Designing a minibinder against phenylacetaldehyde dehydrogenase

The binder covers a largely helical surface of phenylacetaldehyde dehydrogenase from Pseudomonadota, where aromatic and aliphatic side chains lie alongside polar residues and arginines. All structures and binding effects here are computed estimates, untested by experiment.

Target sequence: MTEPHVAVLSQVQQFLDRQHGLYIDGRPGPAQSEKRLAIFDPATGQEIASTADANEADVDNVVMSAWRAFVSRRWAGRLPAERERILLRFADLVEQHSEELAQLETLEQGKSIAISRAFEVGCTLNWMRYTAGLTTKSRVKRWTCRFPYPRGRVIRPGRVRAVGVVAGIVPWNFPLMIGMWKVMPALAAGCSIVIKPSETTPLTMLRVAELASEAGIPDGVFNVVTGSGAVCGAALTSHPHVAKISFTGSTATGKRYCQNCC

Starting binder, 79 residues: SGFLDGYSPEEVEEAIERIRELLEELRRYVEEHITDPEFRRFLKFMLDAIEKVINSEDGKNVRVLIDMIEVLGFLIEAH

Predicted structure:
Amino acid sequence: MTEPHVAVLSQVQQFLDRQHGLYIDGRPGPAQSEKRLAIFDPATGQEIASTADANEADVDNVVMSAWRAFVSRRWAGRLPAERERILLRFADLVEQHSEELAQLETLEQGKSIAISRAFEVGCTLNWMRYTAGLTTKSRVKRWTCRFPYPRGRVIRPGRVRAVGVVAGIVPWNFPLMIGMWKVMPALAAGCSIVIKPSETTPLTMLRVAELASEAGIPDGVFNVVTGSGAVCGAALTSHPHVAKISFTGSTATGKRYCQNCC
Amino acid sequence: SGFLDGYSPEEVEEAIERIRELLEELRRYVEEHITDPEFRRFLKFMLDAIEKVINSEDGKNVRVLIDMIEVLGFLIEAH
Repeated sequence: MTEPHVAVLSQVQQFLDRQHGLYIDGRPGPAQSEKRLAIFDPATGQEIASTADANEADVDNVVMSAWRAFVSRRWAGRLPAERERILLRFADLVEQHSEELAQLETLEQGKSIAISRAFEVGCTLNWMRYTAGLTTKSRVKRWTCRFPYPRGRVIRPGRVRAVGVVAGIVPWNFPLMIGMWKVMPALAAGCSIVIKPSETTPLTMLRVAELASEAGIPDGVFNVVTGSGAVCGAALTSHPHVAKISFTGSTATGKRYCQNCC
Repeated sequence: SGFLDGYSPEEVEEAIERIRELLEELRRYVEEHITDPEFRRFLKFMLDAIEKVINSEDGKNVRVLIDMIEVLGFLIEAH
């Protein structure tokens, strides 16, 4: 096998070179914190980007962006058919940028480009279109109600009523796919969302937030806060306007199989 | 082991075979118990994607495979 390599697209390199921060009020924005997180390519050990290391005040600002978007009803007040059209356009933009996103995933997380293309991007696109298509259907009620947000109210898909601001805390191993698993049901239900990607793998969520704005998702509906899990997680879980918190990453059958085989 | 370290090549191959067996069991479960045809089609796409990774030269990353299966199991339980 020839070792996979990433022939880095110029737009990917340009994205890496930016001074990243929060995604807030529909645009990139600086944190109040002066602290930075370095983002490393696991394959080379080299720093490839940097972003904000948000403090508690930054988390509050991002949650308040989501809250203003929610209470204004700029997303929750749209017809479900309009939300569906915008979410399908969002999926189309992700597809158009699929190689860019696959490269960002591989660079920040370390999986092969083949896995990033086929699994991360491929499963993400399928999920995006599935959840967008459910926005207007009665079956969405039952399905979203069963989606596990273990530290908060369950989002009910068939009741196209937003429950408020959702916080999604994303692990490092599948930043794009798991990030969008949390984003899309919240958006379909009319919620506003704050995503906190892992401090080691924030780049794909920052990029898809830009694509969400381009698709027509209103300012403040999809937000990203970058920072440590300790600081940002505590601030999100205690924030009075965060109606639901979604975590991923607990013991699973596959881990037990591998541990037992060893 | 009690460590988060990687596995020997022999342990990797054995773990992959156990994962293949689990995927076949999951395929049967999806066919027999998931009645929503759109959700069933989505789950089959995910199972196919995992199998493709397992059968590739990249498929020896046991950690990635475990995490894919954890995510799949989470979705099935949530339904």

The binder meets the target mainly through its second and third helices. Each step changes the running best, and its changes carry forward only if predicted binding improves.

The first step, N61R, changes a binder loop asparagine with no steady target contact. Swapping in arginine is predicted to leave an about equally good binder, so the starting design stays. Arg61 only grazes target Gly110 and Ser112. The pose shifts, gaining contacts with target Ile115 and Phe174 and losing those with Asn173 and Tyr257, which may cancel out.

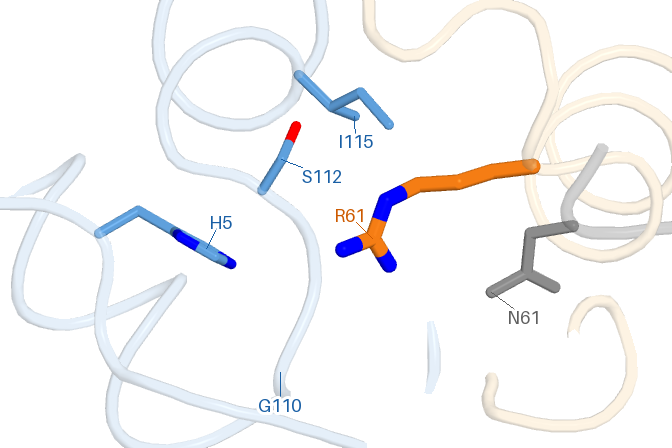
N61R, with the old side chain gray, the new one orange, and target Gly110, Ser112 and Ile115 blue. Dashes in these pictures mark polar contacts in a single prediction; the text follows the consensus of the predictions, so the two can differ.

E70N replaces a helix 3 glutamate that brushes target Ser250. The modelled hold is tighter, and the change is kept. Asn70 rests against target Tyr257, while binder Val71 reaches target Phe174 and binder Leu75 reaches target Trp143. A shorter, neutral side chain may let the helix settle better, although binder Asp67 loses its hydrogen bond to target Asn173.

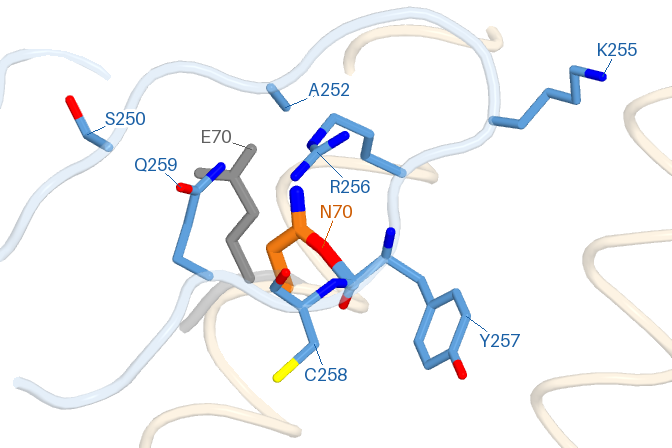
E70N with target Ser250, Arg256 and Tyr257.

V53L/F74L changes a helix 2 valine lying against target Ile115 and a helix 3 phenylalanine lying against target Pro148 and Thr248. Predicted affinity is down, and the pair is dropped. Leu53 still meets Ile115, but Leu74 only skims Thr248, and binder Val71 loses target Met177. Losing the ring's reach is a plausible cause, though the two changes are not separated.

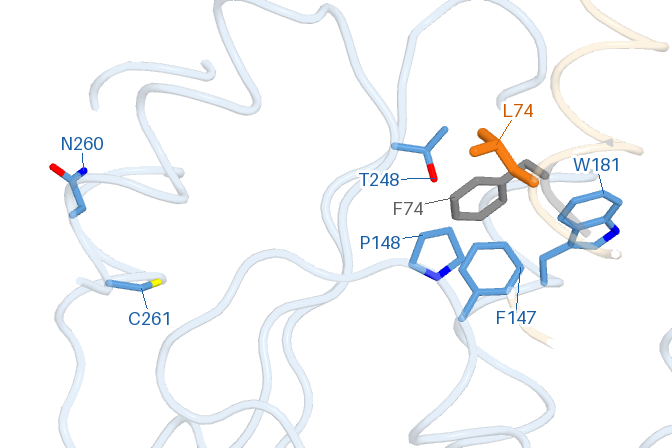
F74L with target Phe147, Pro148, Trp181 and Thr248.

M68P replaces a helix 3 methionine nestled against target Phe119 and Phe174. Predicted binding drops sharply, and Met68 stays. The variant cannot be placed reliably on the target. Proline lacks the backbone NH that a helix uses for hydrogen bonding, so it probably distorts the helix while also removing a long hydrophobic side chain.

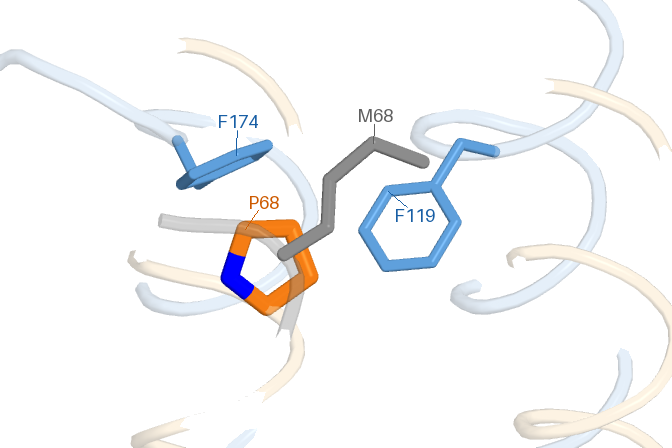
M68P with target Phe119 and Phe174.

L22I/E38Y alters a helix 1 leucine touching target Tyr257 and a helix 2 glutamate touching target Tyr130. Swapping in the pair is expected to leave a far weaker binder, so neither is kept. No dependable bound arrangement emerges. Branching near the backbone at 22 or added bulk at 38 could be responsible.

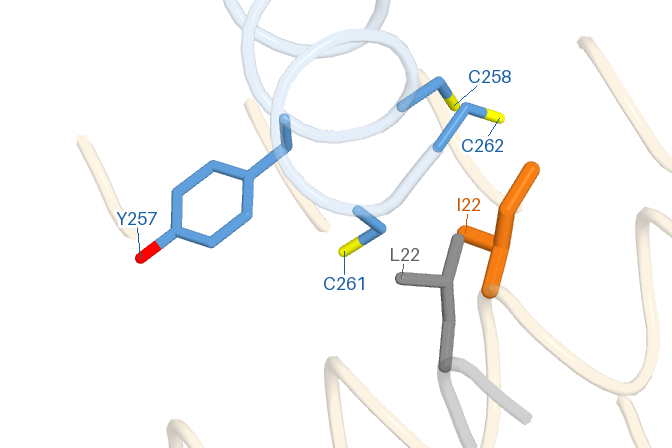
L22I with target Tyr257, Cys258 and Cys261.

F42V/H79D replaces a helix 2 phenylalanine against target Asn126 and Trp127, and the terminal histidine, which touches target Trp143 and has a backbone hydrogen bond to Arg146. The predicted hold is tighter, and both join the running best. Val42 meets target Tyr130, while Asp79 scarcely reaches Trp143. Less bulk at 42 may ease the fit, or the acid may suit the nearby target arginines.

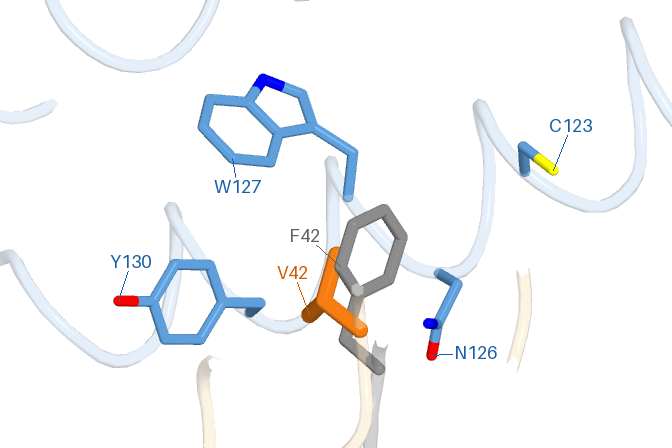
F42V with target Asn126, Trp127 and Tyr130.

R18E/I66Q changes a helix 1 arginine grazing target Asn260 and a helix 3 isoleucine resting on target Cys261. Computed affinity goes down, and the pair is set aside. Neither new residue keeps a steady target contact, and the pose moves. The cost may come from lost hydrophobic contact at 66 or charge reversal at 18.

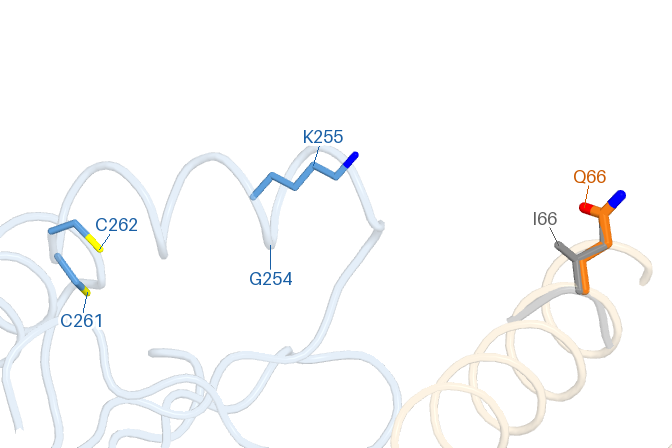
I66Q with target Lys255, Cys261 and Cys262.

Y7M/D58F involves two binder loop residues: Tyr7 has no steady target contact, while Asp58 hydrogen bonds to target Ser112 and touches Ile115. Modelled binding falls steeply, and the running best stands. The variant's placement is uncertain. Phenylalanine cannot replace the aspartate's side-chain hydrogen bond, a likely cost, though Tyr7 might also support the binder's fold.

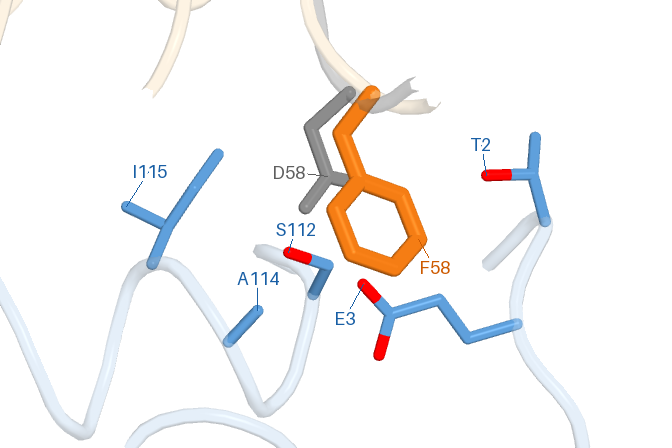
D58F, laid onto the earlier design's pose, with target Ser112, Ala114 and Ile115.

I16Q replaces a helix 1 isoleucine that makes no lasting contact with the target. Swapping in glutamine is predicted to give a stronger binder, and it carries forward. Gln16 makes no lasting contact either, but the pose shifts. The contacts do not explain this gain.

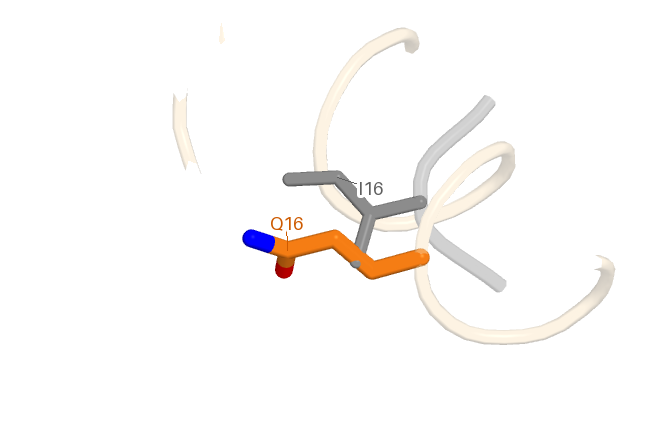
I16Q, with no target residue close enough to be drawn.

F39V changes a helix 2 phenylalanine that sits against target Tyr130 and Trp143. The predicted hold is far looser, so Phe39 stays. No convincing bound pose is found. This lone change points to the ring's importance, probably because valine is too short to span the two target aromatics.

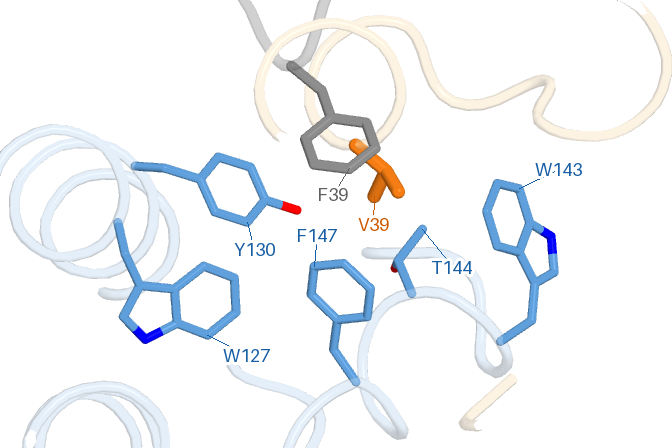
F39V with target Trp127, Tyr130 and Trp143.

F39W/E77Y changes the same phenylalanine along with a helix 3 glutamate lacking steady target contact. Predicted affinity is down by a large margin, and neither is retained. Trp39 touches target Trp127 and Tyr130 but leaves Trp143, while binder Tyr77 finds target Tyr257. The pose shifts, and binder Met46 loses target Met177. The larger ring may fit poorly, or Tyr77 may draw the binder out of position.

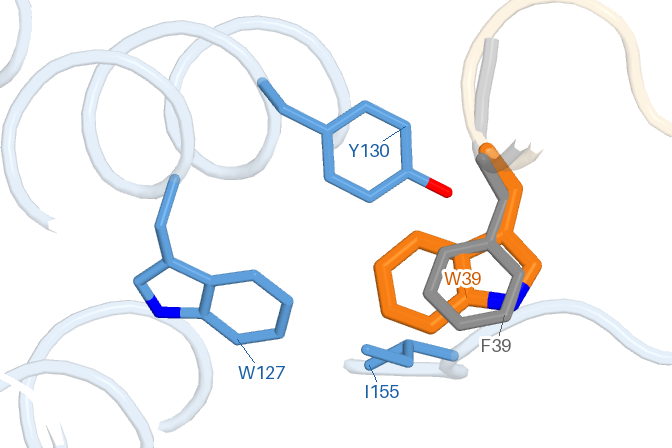
F39W, with the old binder laid onto the new pose, beside target Trp127, Tyr130 and Ile155.

D36Q/F45T replaces a loop aspartate, which hydrogen bonds to target Tyr130 and forms a salt bridge with Arg139, and a helix 2 phenylalanine covering target Gly122, Cys123 and Asn126. Computed binding drops greatly, and the pair is discarded. In a shifted pose, Gln36 only brushes Tyr130, while Thr45 hydrogen bonds to Asn126, which binder Val42 now touches too. These gains apparently cannot repay the lost charge pair and broad ring contact.

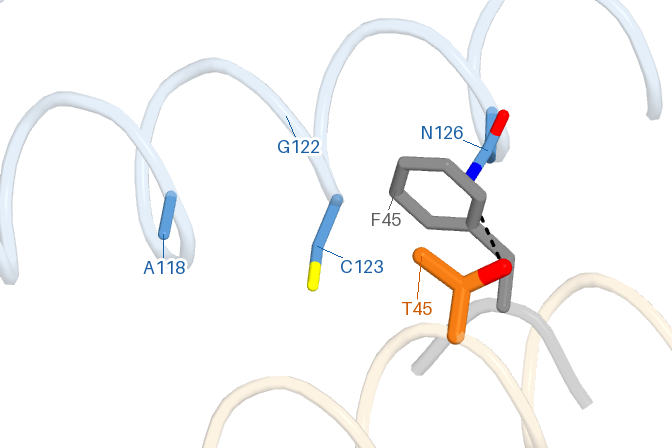
F45T with target Gly122, Cys123 and Asn126.

V53K/E77R alters the valine against target Ile115 and the glutamate at 77, which has no steady partner. Swapping in both is expected to leave a much weaker binder, and the running best is unchanged. The complex has no reliable arrangement. Lysine may be too long and polar for the Ile115 contact, or added positive charge may be unwelcome near the target's arginines.

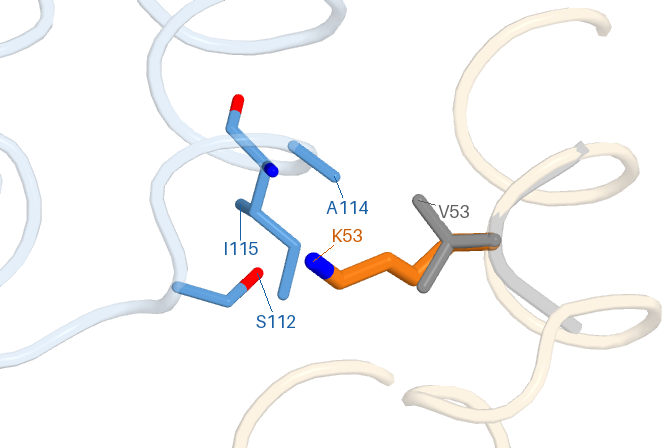
V53K, laid onto the earlier design's pose, with target Ser112, Ala114 and Ile115.

E38G/V71L changes the glutamate against target Tyr130 and a helix 3 valine among target Phe119, Phe174, Met177, Ile178 and Trp181. The modelled hold tightens, and both are kept. Gly38 hardly reaches Tyr130, Leu71 contacts Phe174, Ile178 and Trp181, and binder Asp79 gains a salt bridge with target Arg139. Leucine may fit this hydrophobic patch better, or removing the glutamate may favor the new charge pair.

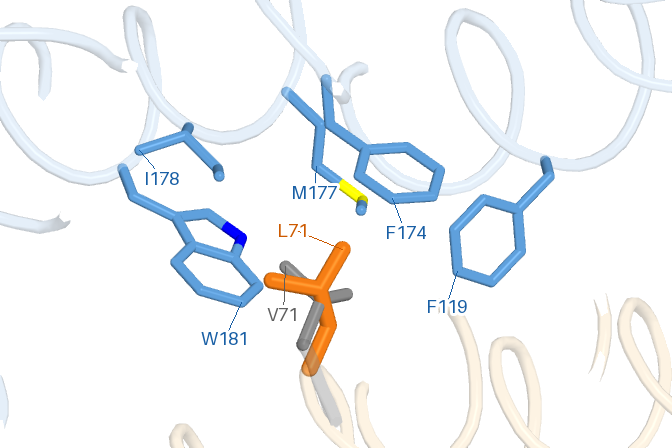
V71L with target Phe119, Phe174, Met177, Ile178 and Trp181.

A49V/N61R replaces a helix 2 alanine touching target Phe119 and the loop asparagine, still without steady contact. Predicted binding stays about level, so the pair is not adopted. Val49 adds target Ala118 and Cys123, and Arg61 meets target Ser112. As the pose moves, the binder gains contacts with target Trp127 and Trp181, but its Asp36 loses the salt bridge and its Phe39 leaves target Trp143, plausibly an even trade.

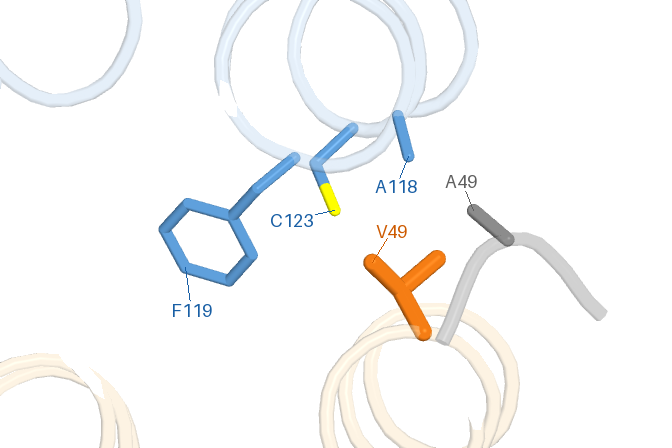
A49V with target Ala118, Phe119 and Cys123.

G38F/F39S changes the glycine grazing target Tyr130 and the phenylalanine against target Tyr130 and Trp143. Predicted affinity is sharply down, and neither carries forward. No trustworthy pose results. A ring at 38 apparently cannot stand in for the one at 39, and may itself crowd the interface.

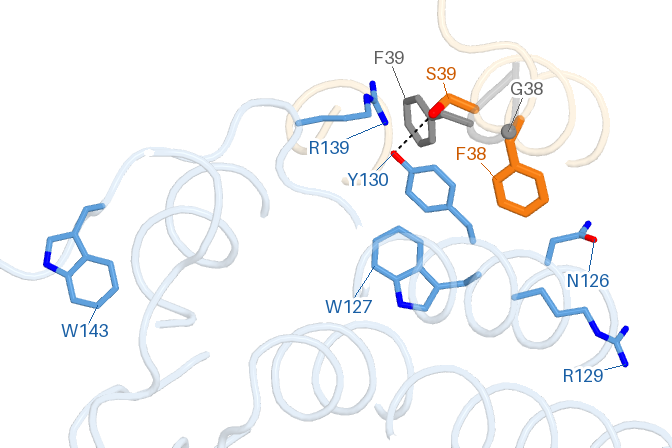
G38F/F39S with target Trp127, Tyr130, Arg139 and Trp143.

D67S/A78Q alters two helix 3 residues, an aspartate against target Phe174 and an alanine lightly touching target Trp143, Arg146 and Phe147. Swapping in the pair is predicted to leave a roughly equal binder, so the running best stays. Ser67 keeps the Phe174 contact, while Gln78 lies against Trp143 and Phe147 and has a backbone hydrogen bond to Arg146. The contacts do not explain why this fuller fit brings no gain.

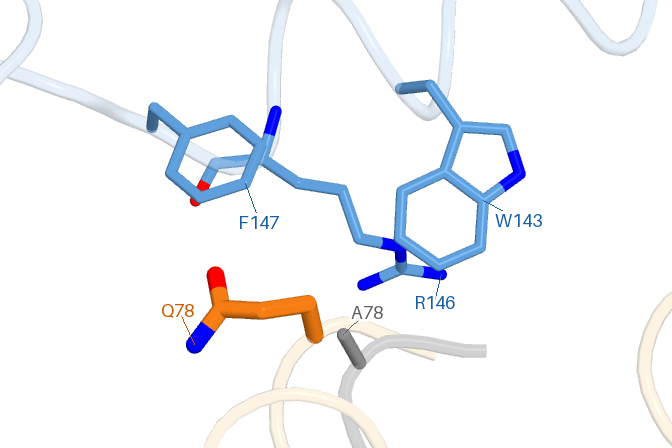
A78Q with target Trp143, Arg146 and Phe147.

The best design overall carries I16Q/E38G/F42V/E70N/V71L/H79D. It is predicted to bind far better than the start, and its interface is modelled with confidence.

Final sequence: SGFLDGYSPEEVEEAQERIRELLEELRRYVEEHITDPGFRRVLKFMLDAIEKVINSEDGKNVRVLIDMINLLGFLIEAD

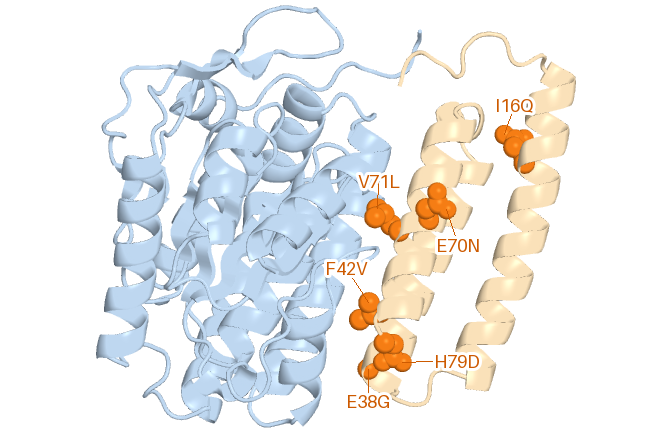
The final complex, with the target pale blue, the binder pale orange and side chains that differ from the start as orange spheres.

The predictions favor a hydrophobic face across binder helices 2 and 3. The clearest cases are Phe39, against target Tyr130 and Trp143, and Met68, against target Phe119 and Phe174. Paired changes also suggest keeping rings at binder positions 45 and 74, valines at 42 and 53, and leucine at 71. Binder Met46, Ala49 and Ile50 cover target Phe119, while binder Leu75 sits among target Trp127, Trp143, Phe147 and Trp181.

Around that face, the favored design uses aspartates: Asp36 for target Tyr130 and Arg139, Asp58 for target Ser112, and Asp79 for target Arg139 and Arg142. Neutral amides are favored at binder positions 16 and 70, although neither holds a steady final contact. The predictions argue against proline at 68 and against shrinking Phe39. Less certainly, they disfavor enlarging Phe39, bulky rings at 38, lysine at 53, and removing the aspartates at 36 and 58. Added contacts alone do not ensure better predicted binding, especially when established ones are lost.